User: A phenylalanine sits on a strand beside an alanine-rich helix in my target, a GrpB family protein from Bacillota. How does this nanobody meet that site?

Target: MTEPKPQWAAIYAAAEARFQAVLAAYAPFRISHVGSTAIPGIWAKNIVDVMIELAPGTDMEAVAQEIEAQGFTRKYTEEGRIFLHLGYTEQGFADEVIHLHLRYRGDNDELYFRDYLLDHPECAREYEALKMQLWKKYEHDRDAYTEGKTAFIRKQTEAAKAAYGARYV

Starting nanobody: QVQLQESGGGLVQPGGSLRLSCAASGSTFGIVAMGWYRQVPGKERELVATITSEGFTHFADSARGRFTISRGNAKNTVYLQMNNLKPEDTAVYYCWSLKRGPYYYKTWGQGTQVTVSS

The predicted pose of the binder on its target:
Amino acid sequence: MTEPKPQWAAIYAAAEARFQAVLAAYAPFRISHVGSTAIPGIWAKNIVDVMIELAPGTDMEAVAQEIEAQGFTRKYTEEGRIFLHLGYTEQGFADEVIHLHLRYRGDNDELYFRDYLLDHPECAREYEALKMQLWKKYEHDRDAYTEGKTAFIRKQTEAAKAAYGARYV
Amino acid sequence: QVQLQESGGGLVQPGGSLRLSCAASGSTFGIVAMGWYRQVPGKERELVATITSEGFTHFADSARGRFTISRGNAKNTVYLQMNNLKPEDTAVYYCWSLKRGPYYYKTWGQGTQVTVSS
Repeated sequence: MTEPKPQWAAIYAAAEARFQAVLAAYAPFRISHVGSTAIPGIWAKNIVDVMIELAPGTDMEAVAQEIEAQGFTRKYTEEGRIFLHLGYTEQGFADEVIHLHLRYRGDNDELYFRDYLLDHPECAREYEALKMQLWKKYEHDRDAYTEGKTAFIRKQTEAAKAAYGARYV
Repeated sequence: QVQLQESGGGLVQPGGSLRLSCAASGSTFGIVAMGWYRQVPGKERELVATITSEGFTHFADSARGRFTISRGNAKNTVYLQMNNLKPEDTAVYYCWSLKRGPYYYKTWGQGTQVTVSS
């Protein structure tokens, strides 16, 4: 966990520009900055989360291969989702760590969560406090840290969907 | 609407060079990338090169090292410099633009013929 860094927005912007060039053949698609580093003014892990929503029927495997050609490593695949990352080495983390979430259109809860926290600063502070508490308690247990956030994220995402409706459908 | 105007195509001998130009006009606000596809009759269009408004470039393997792409200053214009041309480069070359919206989307030009033949 670290204080907010202006570099996160710049890292996202550079990634977005790269994917505009590399993935143009697969338009239409949406690219979004998601996760904690997309919410100004809160502490977060030094990880820029990028989400790409592909149109239905787009060959997601072909898109993933183009992204791997940019130096990303695939970490896991689920039905309709591929997760890739950049900045993980045998010697540790690079200065810039990017998580890339390939999705199909509509599989985008993270956009609702982000927007809700942007619109509700008190909720963003609560999330920050929760993460700091979980960081101290589970510093060496990544799974427990992630699990401890799940209930909060789920609750606020449900509220966001009620508030925003079809914003990202 | 975006309108795209290509120019610079023609007939050239193997080993020769051509420079293609494309100018965007109309509703150009929000264009974030431009580039070139090519199409041999009876085949799908294939990417040749892309350049973004921030200057990032991307090339298909078949073009890498022989082609360069650049933007014109202050204008929505892109150039494709094609060197050491081969007969397999013969195709209709289409300019395209990528425009920001809720989703990125492409607009195509009408195409310009490049023929590489002795």

Advisor: Its CDR3 pairs with the backbone of that phenylalanine, target F29, while CDR2 lies against the helix. Every structure and binding outcome here is a prediction, with nothing measured. Numbering runs sequentially along each chain, without an antibody scheme.

User: Is predicted binding lower or higher after the nanobody mutation V32L?

Advisor: Much lower. Either side chain in CDR1 rests against target Q20, but binder T50 loses its hydrogen bond to the target's A21 backbone. The longer leucine may push the helix away.

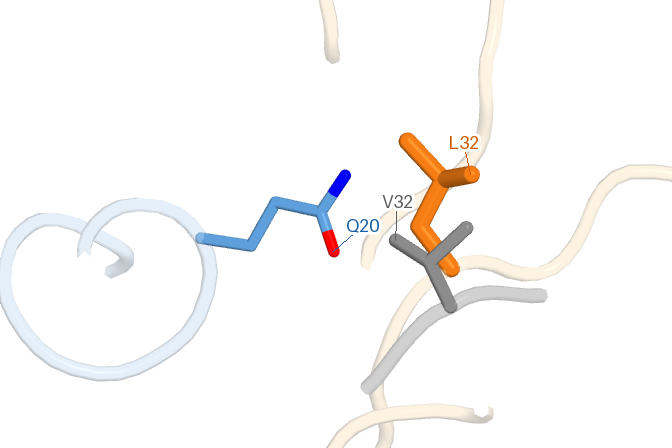
V32L beside target Q20, with the old side chain gray, the new one orange and target residues blue. Each close-up shows one of several predicted models, with close polar atoms joined by dashes; the text counts only contacts that most of the models share.

User: What's the binding outcome of P102Q?

Advisor: A large predicted reduction. This CDR3 proline only grazes target R30, and glutamine adds faint contact with target R167, Y168 and V169. Those contacts don't explain the drop.

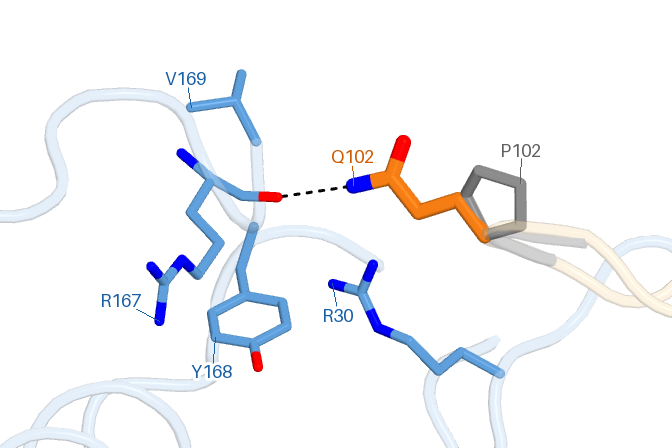
P102Q near target R30, R167, Y168 and V169.

User: Is the T52V variant a poorer binder than the starting design?

Advisor: No, it is predicted to bind better, and becomes the working design. In CDR2, threonine meets target A21, whereas valine covers Q20 too, and binder L98 gains target A24. Replacing a hydroxyl with a methyl probably suits this nonpolar helix face.

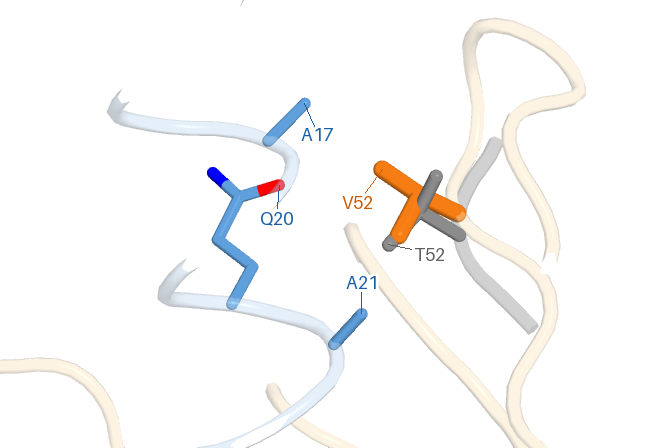
T52V with target A17, Q20 and A21.

User: Is Y104W expected to increase affinity?

Advisor: No, a large decrease is expected. This CDR3 tyrosine hydrogen-bonds to target E16 and Q20, nestles against Q20, F29 and I31, and pairs backbones with F29. Tryptophan cannot be placed reliably, perhaps because of its bulk.

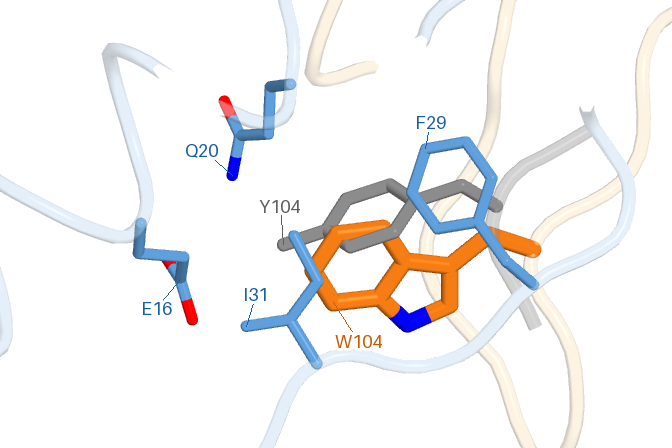
Y104W with target E16, Q20, F29 and I31.

User: Does Y104F leave binding intact?

Advisor: No, it impairs predicted binding. Phenylalanine keeps the ring contacts and backbone pairing but loses the hydrogen bonds to target E16 and Q20, suggesting that the hydroxyl itself contributes.

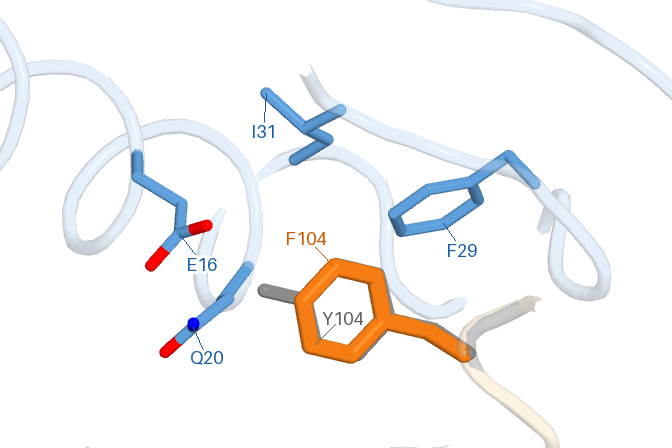
Y104F among target E16, Q20, F29 and I31.

User: Does L98Q/R100K make the association less stable?

Advisor: Yes, far less stable in the prediction. In CDR3, L98 lies against target Q20 and A24, and R100 forms a salt bridge with target E16. Neither replacement has a dependable placement. Burying a polar glutamine may be costly, but this step cannot separate the mutations.

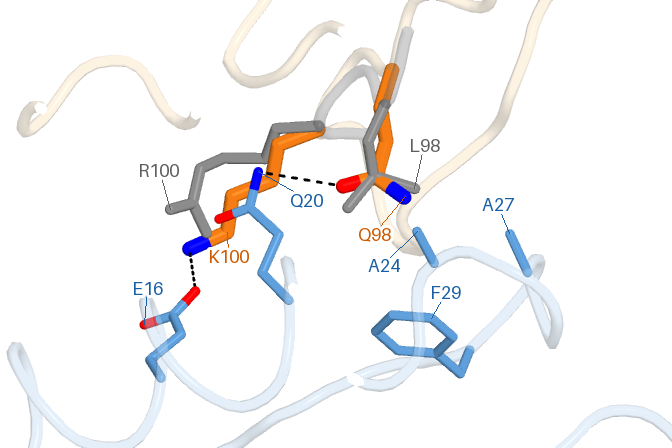
L98Q/R100K with target E16, Q20 and A24.

User: Is binding lower or higher after Y103W?

Advisor: Higher, as modelled, so it joins T52V in the working design. This CDR3 tyrosine contacts target F29, R30 and R105. Tryptophan gives up a hydrogen bond to R105 but also reaches target P28, E53 and L54, while binder L98 gains target F29. The broader coverage plausibly outweighs the lost bond.

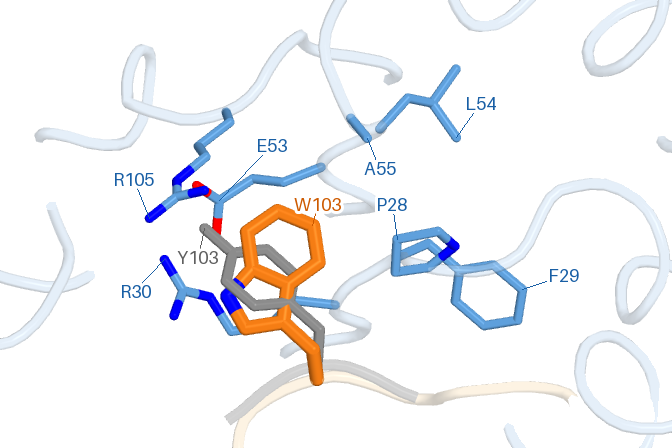
Y103W with target P28, F29, R30, E53, L54 and R105.

User: What's the binding outcome of E54L/R100K?

Advisor: A predicted improvement, and both mutations carry forward. Binder E54, in CDR2, only brushes target A17 and Q20, and leucine finds no lasting contact. Lysine preserves the salt bridge to target E16, while binder F56 loses target A21. The contacts don't explain the gain, and neither mutation can take sole credit.

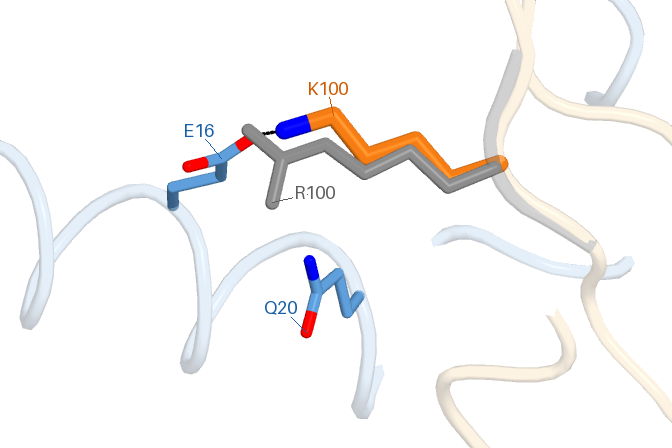
R100K beside target E16 and Q20.

User: Is the Y104W/Y105H variant a poorer binder than the working design?

Advisor: Yes, it is predicted to be far poorer. Tryptophan keeps the backbone pairing but lacks the hydrogen bonds to target E16 and Q20. Next door, histidine only skims target P28, where tyrosine sits snugly. Despite gains elsewhere, binder T50 and L98 lose helix contacts. Y104W's earlier result makes it a suspect, though histidine may contribute.

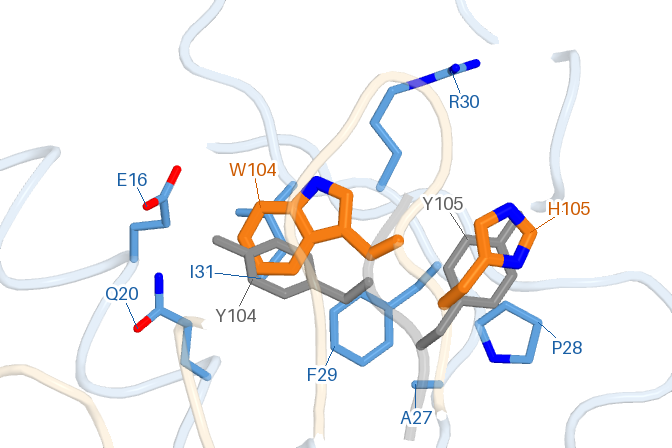
Y104W/Y105H with target E16, Q20, P28 and F29.

User: Is P102Q expected to increase affinity in the current working design?

Advisor: No, essentially no change is expected, so proline stays. Glutamine replaces a glancing contact at target R30 with a hydrogen bond to the target's R167 backbone, without evident benefit. Given the earlier large drop, its effect seems to depend on the surrounding sequence.

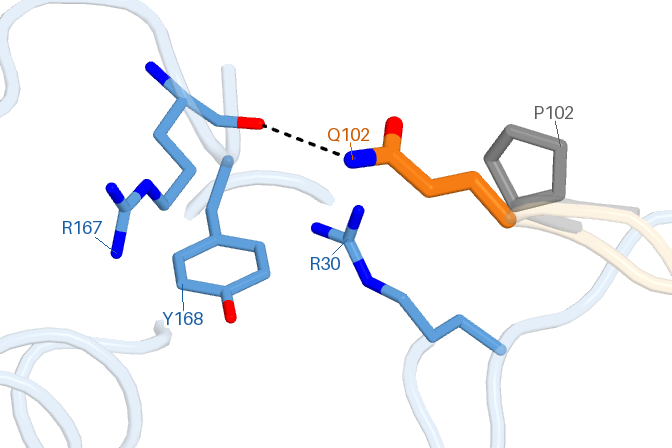
P102Q near target R30, R167 and Y168.

User: Does Y104K leave binding intact?

Advisor: No, it severely impairs predicted binding. Lysine could in principle pair with target E16, but its position is uncertain. It probably cannot replace a ring that fits against target F29 and I31 while presenting a hydroxyl to E16 and Q20.

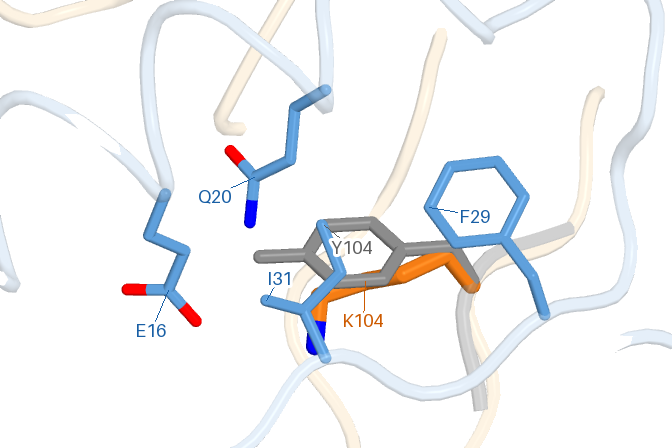
Y104K with target E16, Q20, F29 and I31.

User: Does T50Q make the association less stable?

Advisor: Yes, the modelled association is much less stable. This CDR2 threonine sits against target A21 and hydrogen-bonds to its backbone, whereas glutamine hardly meets it. Binder Y37 and H58 also lose their packing against target A25 and V22, respectively. Glutamine may be too long for so close an approach.

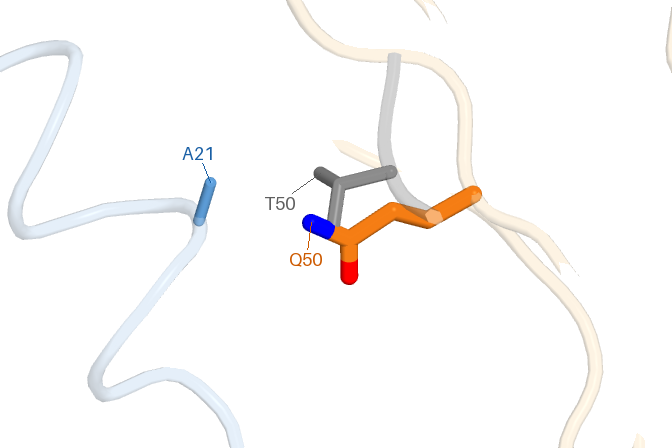
T50Q beside target A21.

User: Is binding lower or higher after L98P?

Advisor: Much lower, by prediction. Leucine spans target Q20, A24 and F29, linking helix and strand, while proline has no reliable placement. Its short ring and missing backbone NH may both remove packing and distort CDR3.

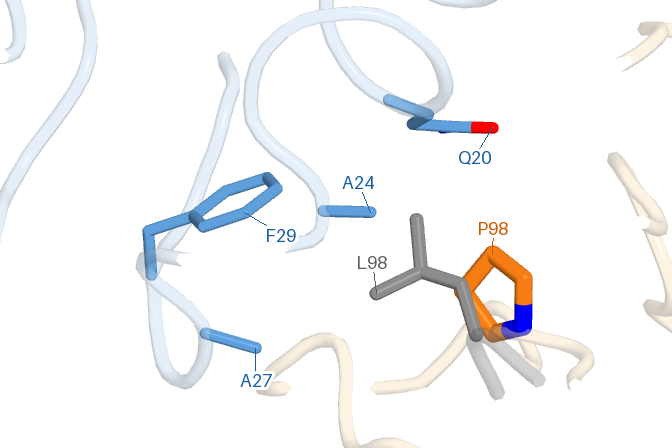
L98P with target Q20, A24, A27 and F29.

User: What's the binding outcome of K100G?

Advisor: A predicted reduction. The salt bridge to target E16 disappears, and glycine makes no consistent contact. Losing the charge is a likely cause, though a floppier loop could contribute.

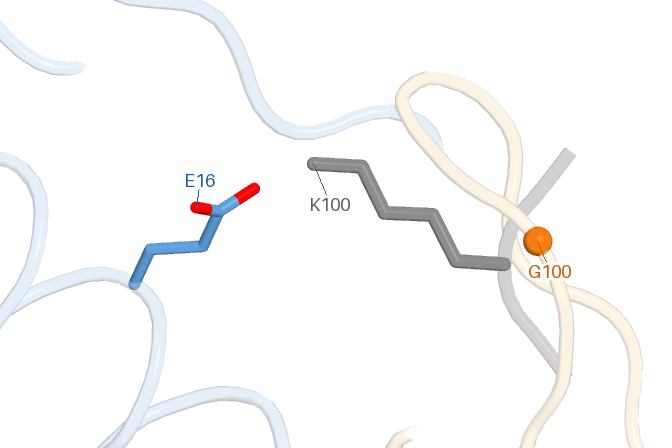
K100G beside target E16.

User: Is the P102D variant a poorer binder than the working design?

Advisor: No, it is predicted to be about equivalent, and is not kept. Like proline, aspartate only grazes target R30, forming no salt bridge despite their opposite charges. Extra helix contacts from binder F56 and Y104 bring no clear advantage.

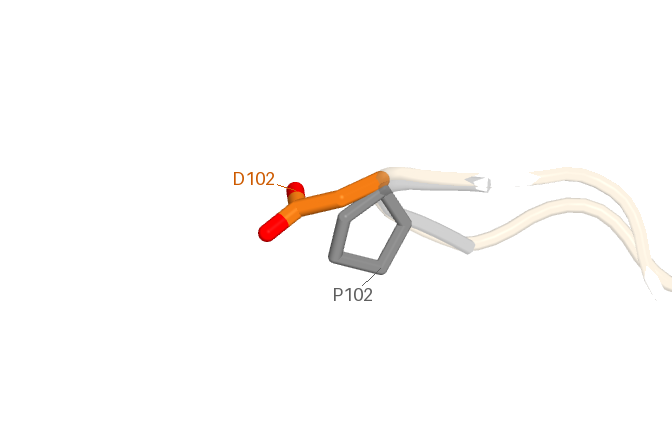
P102D, with no target residue close enough to draw.

User: Is W96L expected to increase affinity?

Advisor: Yes, an increase is expected, and the mutation is kept. At the base of CDR3, tryptophan meets target A24, while leucine covers both A24 and A25. Binder V52 also regains target Q20. The smaller side chain may let the helix settle closer.

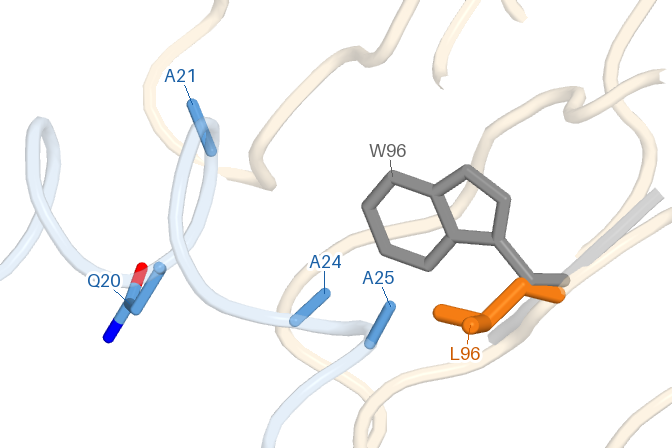
W96L with target Q20, A21, A24 and A25.

User: Which design is best overall, and what does this target want from a binder?

Advisor: The best carries T52V/E54L/W96L/R100K/Y103W. It is predicted to bind far better than the start, with a confidently modelled interface.

Final nanobody: QVQLQESGGGLVQPGGSLRLSCAASGSTFGIVAMGWYRQVPGKERELVATIVSLGFTHFADSARGRFTISRGNAKNTVYLQMNNLKPEDTAVYYCLSLKKGPWYYKTWGQGTQVTVSS

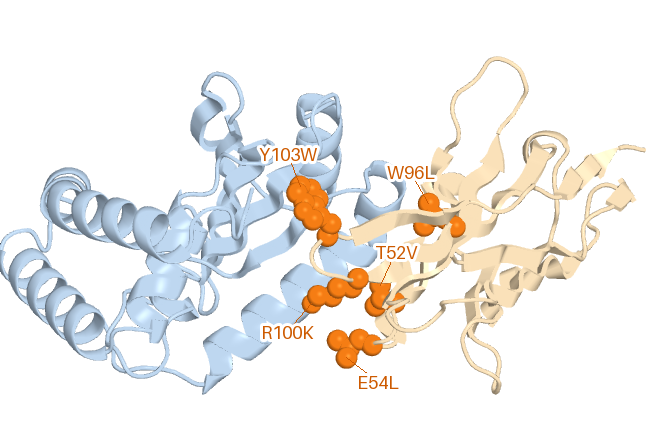
The final complex, with the target pale blue, the binder pale orange and side chains that differ from the start as orange spheres.

Along the target helix from Q20 to A25, the predictions favor compact, mostly nonpolar binder residues: V32, V52, L96 and L98, with T50 supplying a backbone hydrogen bond. At the strand around target F29, they favor two distinct aromatics: binder W103 for broad coverage, and Y104 for its ring and hydroxyl together. They also favor a positive charge at binder position 100, facing target E16.

They argue against lengthening binder V32 or T50, putting proline at 98, or replacing Y104, even with another aromatic. Binder P102 lies at the rim, where neither glutamine nor aspartate offers a predicted gain.